The target was a BrnT family toxin from Hyphomicrobiales.

Target sequence: MQHKYTWDEPKRVSNIEKHGIDFQDAVEVFSDPDALSFRSSAEHNEDRYLTIGRCNGRVITVVFTWRDEAIRLISARAARKEERQRYGP

Starting nanobody sequence: QVQLVESGGGLVQPGGSLRLSCAASGFTFRNYIMNWYRQVPGQGLEWVTSIINAGAAGYADSVKGRFTVSRDNPKSTVSLQMNSLKPEDTGVYYCMARSLLDSDDYHWGQGTQVTVSS

Every structure and outcome here is a computed view of the interface, and none was measured in a lab.

The first design changed the nanobody's A to G at position 54 in CDR2 and R to P at position 98 in CDR3. A54 had rested against target L36 and S37, and R98 against target K4. The pair was predicted to weaken binding greatly, leaving the starting nanobody as the running best. No reliable pose emerged, so lost packing and altered loop shape were only possible explanations.

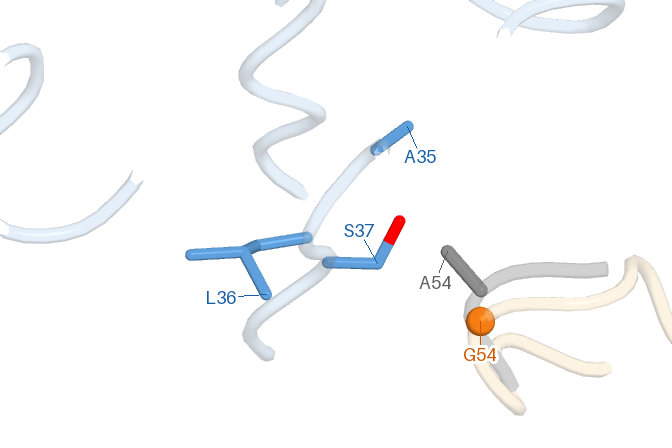
A to G at position 54, overlaid on the earlier pose near target A35, L36 and S37, with the old residue gray, the new orange and the target blue. Dashes in these pictures mark polar contacts in a single prediction; the text counts only contacts that most of the models share.

Next came G to Y at position 58 and D to R at position 104, replacing residues that had only grazed target W66 and M1, respectively. This design was predicted to bind far more weakly and could not be placed with confidence. The sparse original contacts did not explain why.

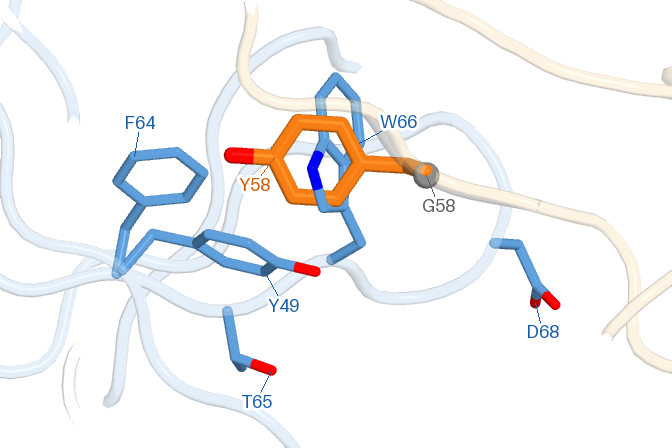
G to Y at position 58, overlaid on the earlier pose near target Y49, W66 and D68.

I to L at position 52 was paired with R to Y at position 98. I52 had nestled against the aromatic rings of target F30 and W66, while R98 had met target K4. Predicted binding was much weaker, with no dependable pose. Leucine branches differently from isoleucine and may have fitted those rings poorly, though the tyrosine could also have been responsible.

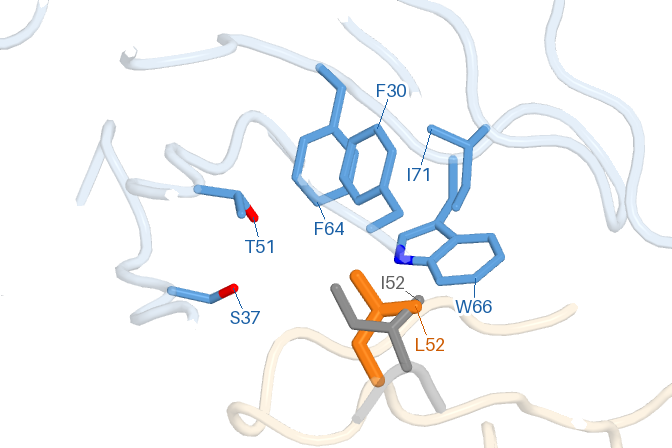
I to L at position 52, among target F30, F64 and W66.

Another design put adjacent prolines into CDR2: N to P at position 53 and A to P at position 54. N53 had hydrogen-bonded to the backbone of target D32, and A54 had touched target L36 and S37. The mutations were predicted to weaken binding sharply. The pose was uncertain, but proline cannot donate a hydrogen bond as asparagine can, which may have mattered.

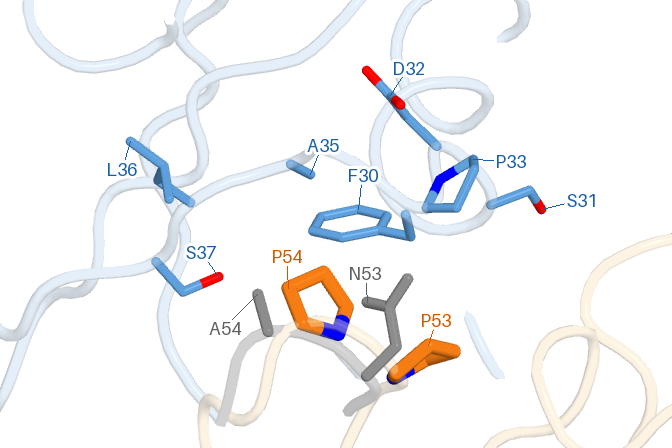
N to P at position 53 and A to P at position 54, near target D32, P33 and L36.

G to V at position 58 came with S to T at position 99. G58 had brushed target W66, and the backbone of S99 had hydrogen-bonded to target K4. The nanobody was predicted to bind much more weakly, without a clear placement. Both new side chains branch close to the backbone, so either might have disturbed its loop.

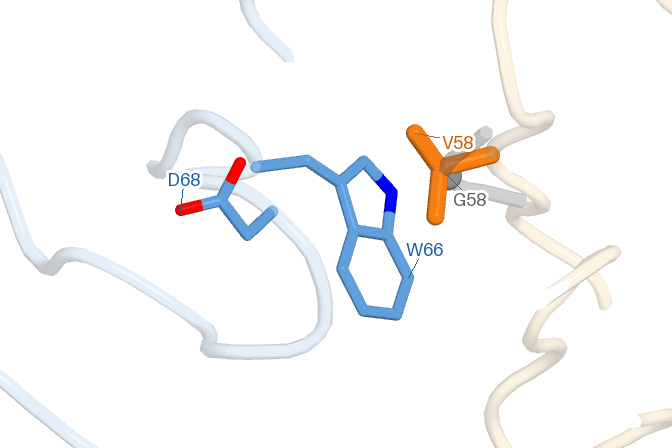
G to V at position 58, beside target W66 and D68.

The next mutations were S to R at position 50, which had lain against target W66, and D to E at position 104, which had skimmed target M1. Binding was predicted to weaken greatly, and no trustworthy pose remained. Perhaps a long, charged arginine could not fit where serine had met the tryptophan.

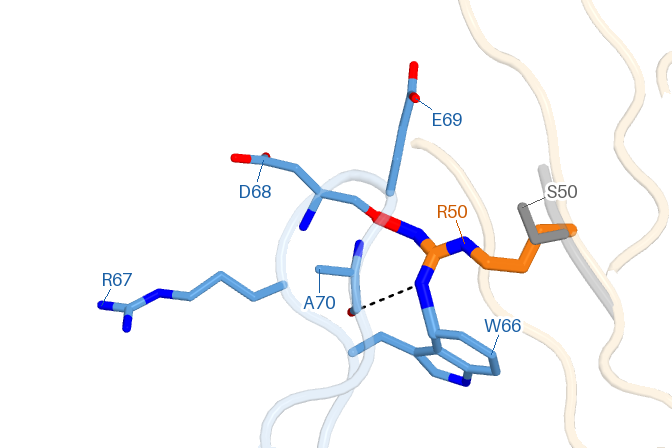
S to R at position 50, near target W66, D68 and E69.

N to H at position 53 and A to G at position 54 altered the residues that had bonded to target D32 and touched target L36 and S37. The result was predicted to bind far more weakly, with its position unresolved. Histidine's ring may not have reproduced asparagine's bonding geometry, and glycine offered no side chain for packing.

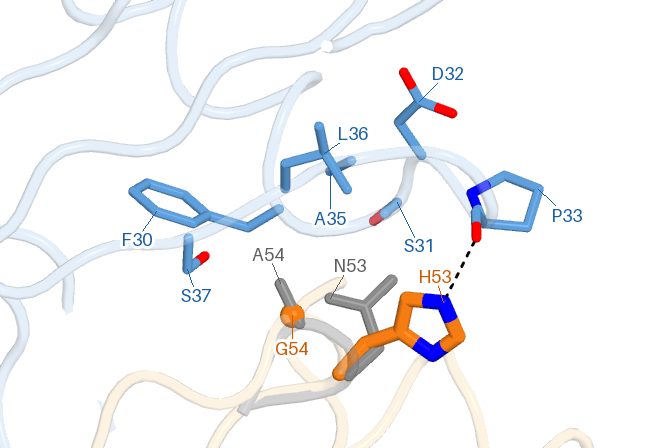
N to H at position 53 and A to G at position 54, near target D32, L36 and S37.

N to S at position 31, in CDR1, accompanied L to F at position 100. Binder N31 had lightly touched target S31 and P33, while L100 had leaned on target F30 and S31, its backbone bonding to the latter. This design was predicted to bind more tightly and became the running best. F100 stayed against target S31, but its backbone now bonded to target Y5, and the new serine made no lasting contact. CDR3 may have seated better, although neither mutation was tested alone.

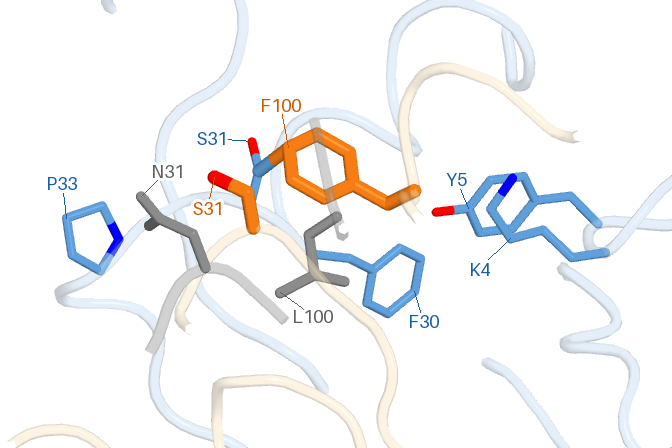
L to F at position 100 and N to S at position 31, near target Y5, F30, S31 and P33.

On that background came R to I at position 98 and L to F at position 101. R98 had pressed against target K4, which L101 had scarcely reached. Together they were predicted to weaken binding greatly. With no credible pose, the cause was unclear, though arginine may have helped support CDR3.

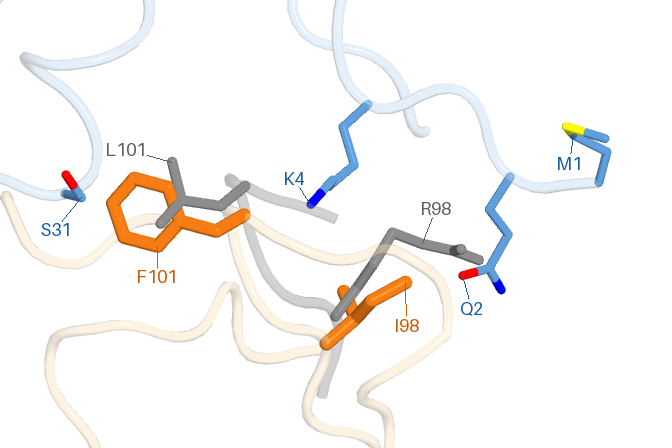
R to I at position 98 and L to F at position 101, near target Q2, K4 and S31.

R to K at position 30 was combined with F to P at position 100. R30 had touched target P33 and bonded to its backbone, while F100 had contacted target Y5 and S31. Predicted to bind far more tightly, this became the running best. K30 kept the packing without the hydrogen bond, and P100 kept the backbone bond to target Y5 while resting on target F30 and S31. Binder S31 now bonded to the backbone of target S31, and N53 to that of target V29 and F30, although A57 lost a bond to target Y49. Proline may have stiffened CDR3 in a useful shape, but the lysine's share could not be separated.

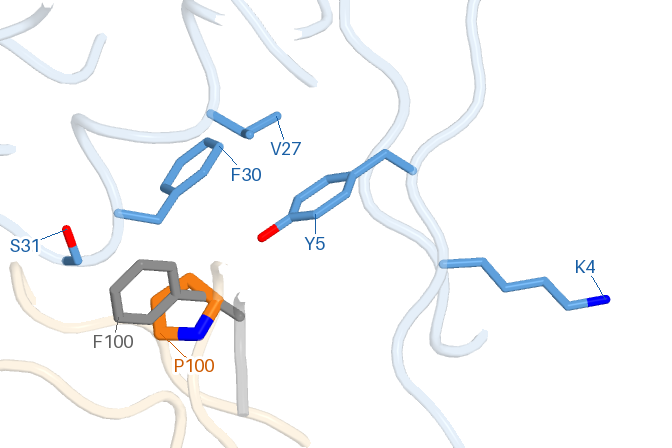
F to P at position 100, beside target Y5, F30 and S31.

With K30 and P100 carried forward, the next design introduced N to Y at position 53 and A to V at position 54. N53 had bonded to the target backbone at V29, F30 and D32, and A54 had sat against target A35, L36 and S37. Binding was predicted to be much weaker. Y53 merely touched target P33, V54 lost target L36, and K30 slipped off target P33. Losing the compact amide's hydrogen bonds was a plausible cause.

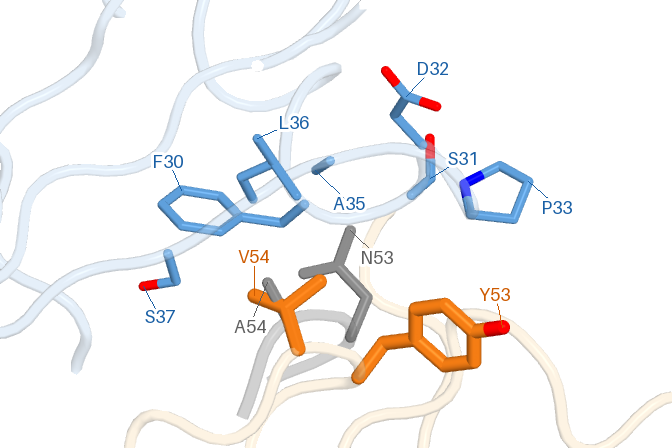
N to Y at position 53 and A to V at position 54, near target F30, P33 and L36.

A to G at position 54 was then joined by P to F at position 100. The alanine had covered target A35 through S37, and the proline had engaged target Y5, F30 and S31. This combination was predicted to weaken binding greatly. G54 hardly reached the target, F100 spread onto target K4 and moved its backbone bond to target S31, and N53 traded some bonding partners. Both mutations probably loosened their loops, which the larger ring did not offset.

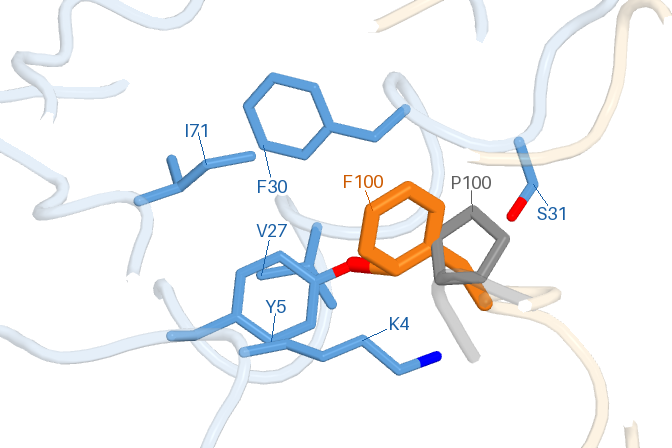
P to F at position 100, near target K4, Y5, F30 and S31.

Another pair was A to V at position 54, which had faced target A35 through S37, and G to N at position 58, at the edge of target W66. The design was predicted to bind far more weakly. N58 settled against target W66 and bonded to the backbone of target D68, but V54 lost target L36, and framework Y37 lost its hydrogen bond to target E69. The new contacts apparently came at the expense of a better existing fit.

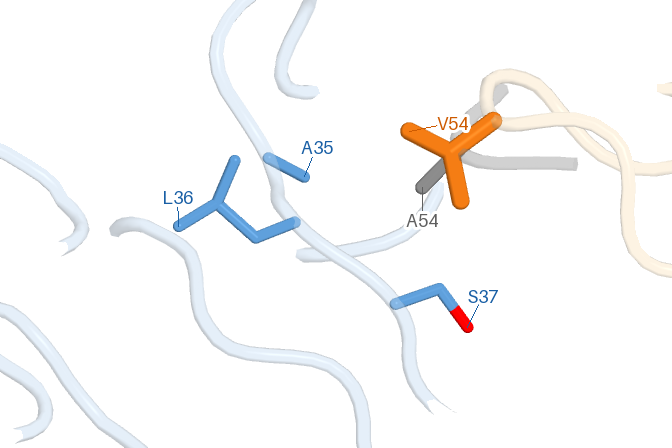
A to V at position 54, against target A35, L36 and S37.

N to T at position 53 and A to L at position 56 replaced residues that had bonded to the target backbone and touched target Y49, respectively. Much weaker binding was predicted. L56 additionally reached target S37, but T53 only rested on target P33, and A54 lost target A35. Threonine, though polar, may have been too short to make asparagine's bonds.

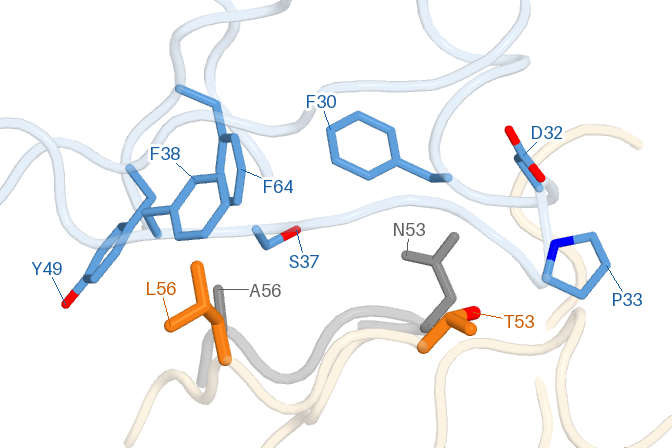
N to T at position 53 and A to L at position 56, near target P33, S37 and Y49.

G to K at position 58 came with R to K at position 98. In the running best, G58 had grazed target W66 and R98 had lain against target H3. The lysines were predicted to weaken binding severely and left no convincing pose. Keeping the positive charge at 98 did not protect this design, though either mutation could have caused the loss.

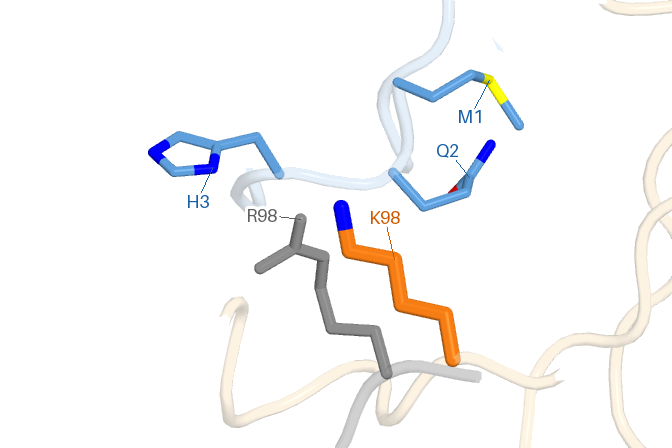
R to K at position 98, near target M1, Q2 and H3.

Within CDR3, P to L at position 100 was paired with S to D at position 103. P100 had contacted target Y5, F30 and S31, and S103 had touched target Q2. This nanobody was predicted to bind much more weakly, even though D103 formed a salt bridge with target K4. L100 kept the bond to target Y5 but left target S31, and L101 lost target V27. The charge pair may not have compensated for a shifted loop.

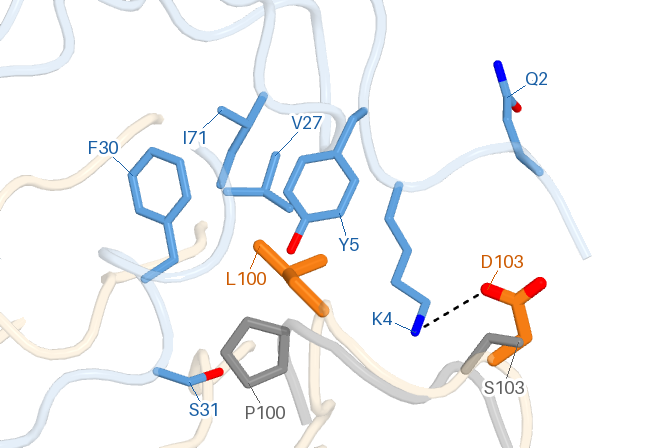
P to L at position 100 and S to D at position 103, near target Q2, K4, Y5 and F30.

A to P at position 54 came with S to N at position 99. A54 had rested on target A35, L36 and S37, while S99 no longer had a stable target contact. The mutations were predicted to strengthen binding, giving a new running best. P54 kept the same partners, and N99 made no lasting contact. The backbone of A56 gained a bond to target W66, L101 reached target E28, and N53 exchanged its bonds to target V29 and F30 for bonding to target P33. Proline may have steadied CDR2, though N99 could have acted indirectly. The earlier double proline had thus perhaps suffered from losing N53, or from its different background.

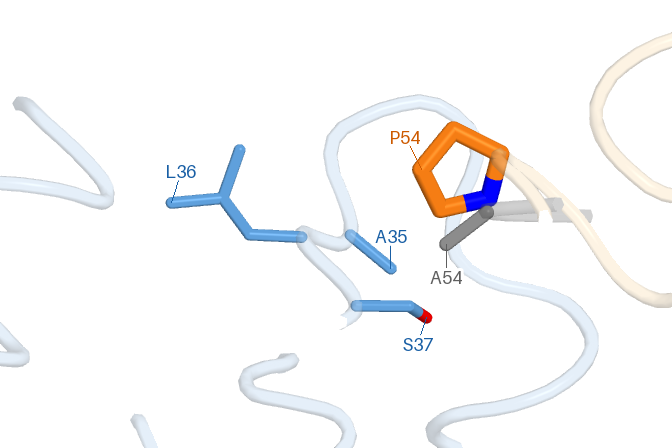
A to P at position 54, against target A35, L36 and S37.

From there, I to T at position 33 was combined with P to V at position 54. Binder I33 had brushed target Y5 and I71, and P54 had covered target A35 through S37. Binding was predicted to weaken greatly. T33 made no steady contact, while V54 kept proline's partners. A56 lost its bond to target W66, and N53 returned to its previous arrangement, suggesting that loop shape mattered, though losing isoleucine may also have contributed.

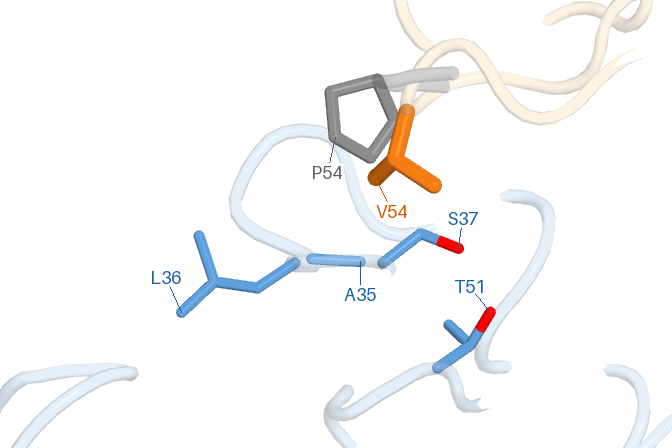
P to V at position 54, near target A35, L36, S37 and T51.

The best design overall carried R to K at position 30, N to S at position 31, A to P at position 54, S to N at position 99 and L to P at position 100. It had a confidently modelled interface and was predicted to bind far more tightly than the start.

Final sequence: QVQLVESGGGLVQPGGSLRLSCAASGFTFKSYIMNWYRQVPGQGLEWVTSIINPGAAGYADSVKGRFTVSRDNPKSTVSLQMNSLKPEDTGVYYCMARNPLDSDDYHWGQGTQVTVSS

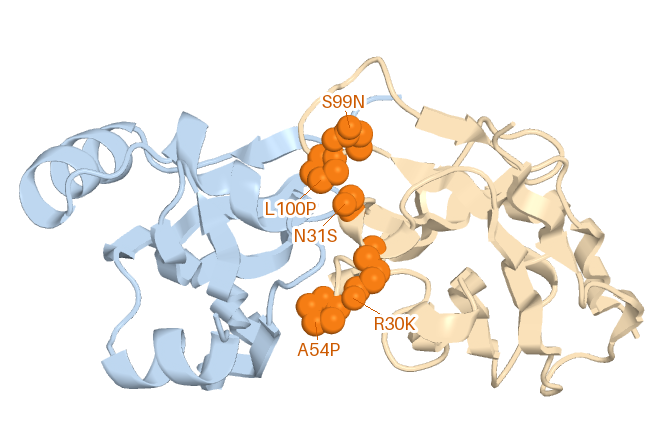
The final complex, with the target pale blue, the binder pale orange and side chains that differ from the start as orange spheres.

Against this target, the predictions favored compact residues that combined close packing with hydrogen bonds to the backbone. In CDR2, that meant hydrophobic I52 against target F30, F64 and W66, the amide of N53 at target D32 and P33, and proline at 54 on target A35 through S37, with small residues at 50, 56 and 57 around target W66. In CDR3, they favored P100 at target Y5, F30 and S31, with L101 along the target helix and S103 bonding to target Q2. Binder K30 and S31 supported this patch, while framework Y37 and W47 engaged the target loop at D68 and E69.

The predictions disfavored designs that replaced N53 or R98, added a side chain at G58, put glycine or valine at 54, or exchanged P100 for something larger. Because the mutations always came in pairs, these are patterns rather than isolated effects, but they consistently favored preserving the fit of the loops over adding bulk or a salt bridge.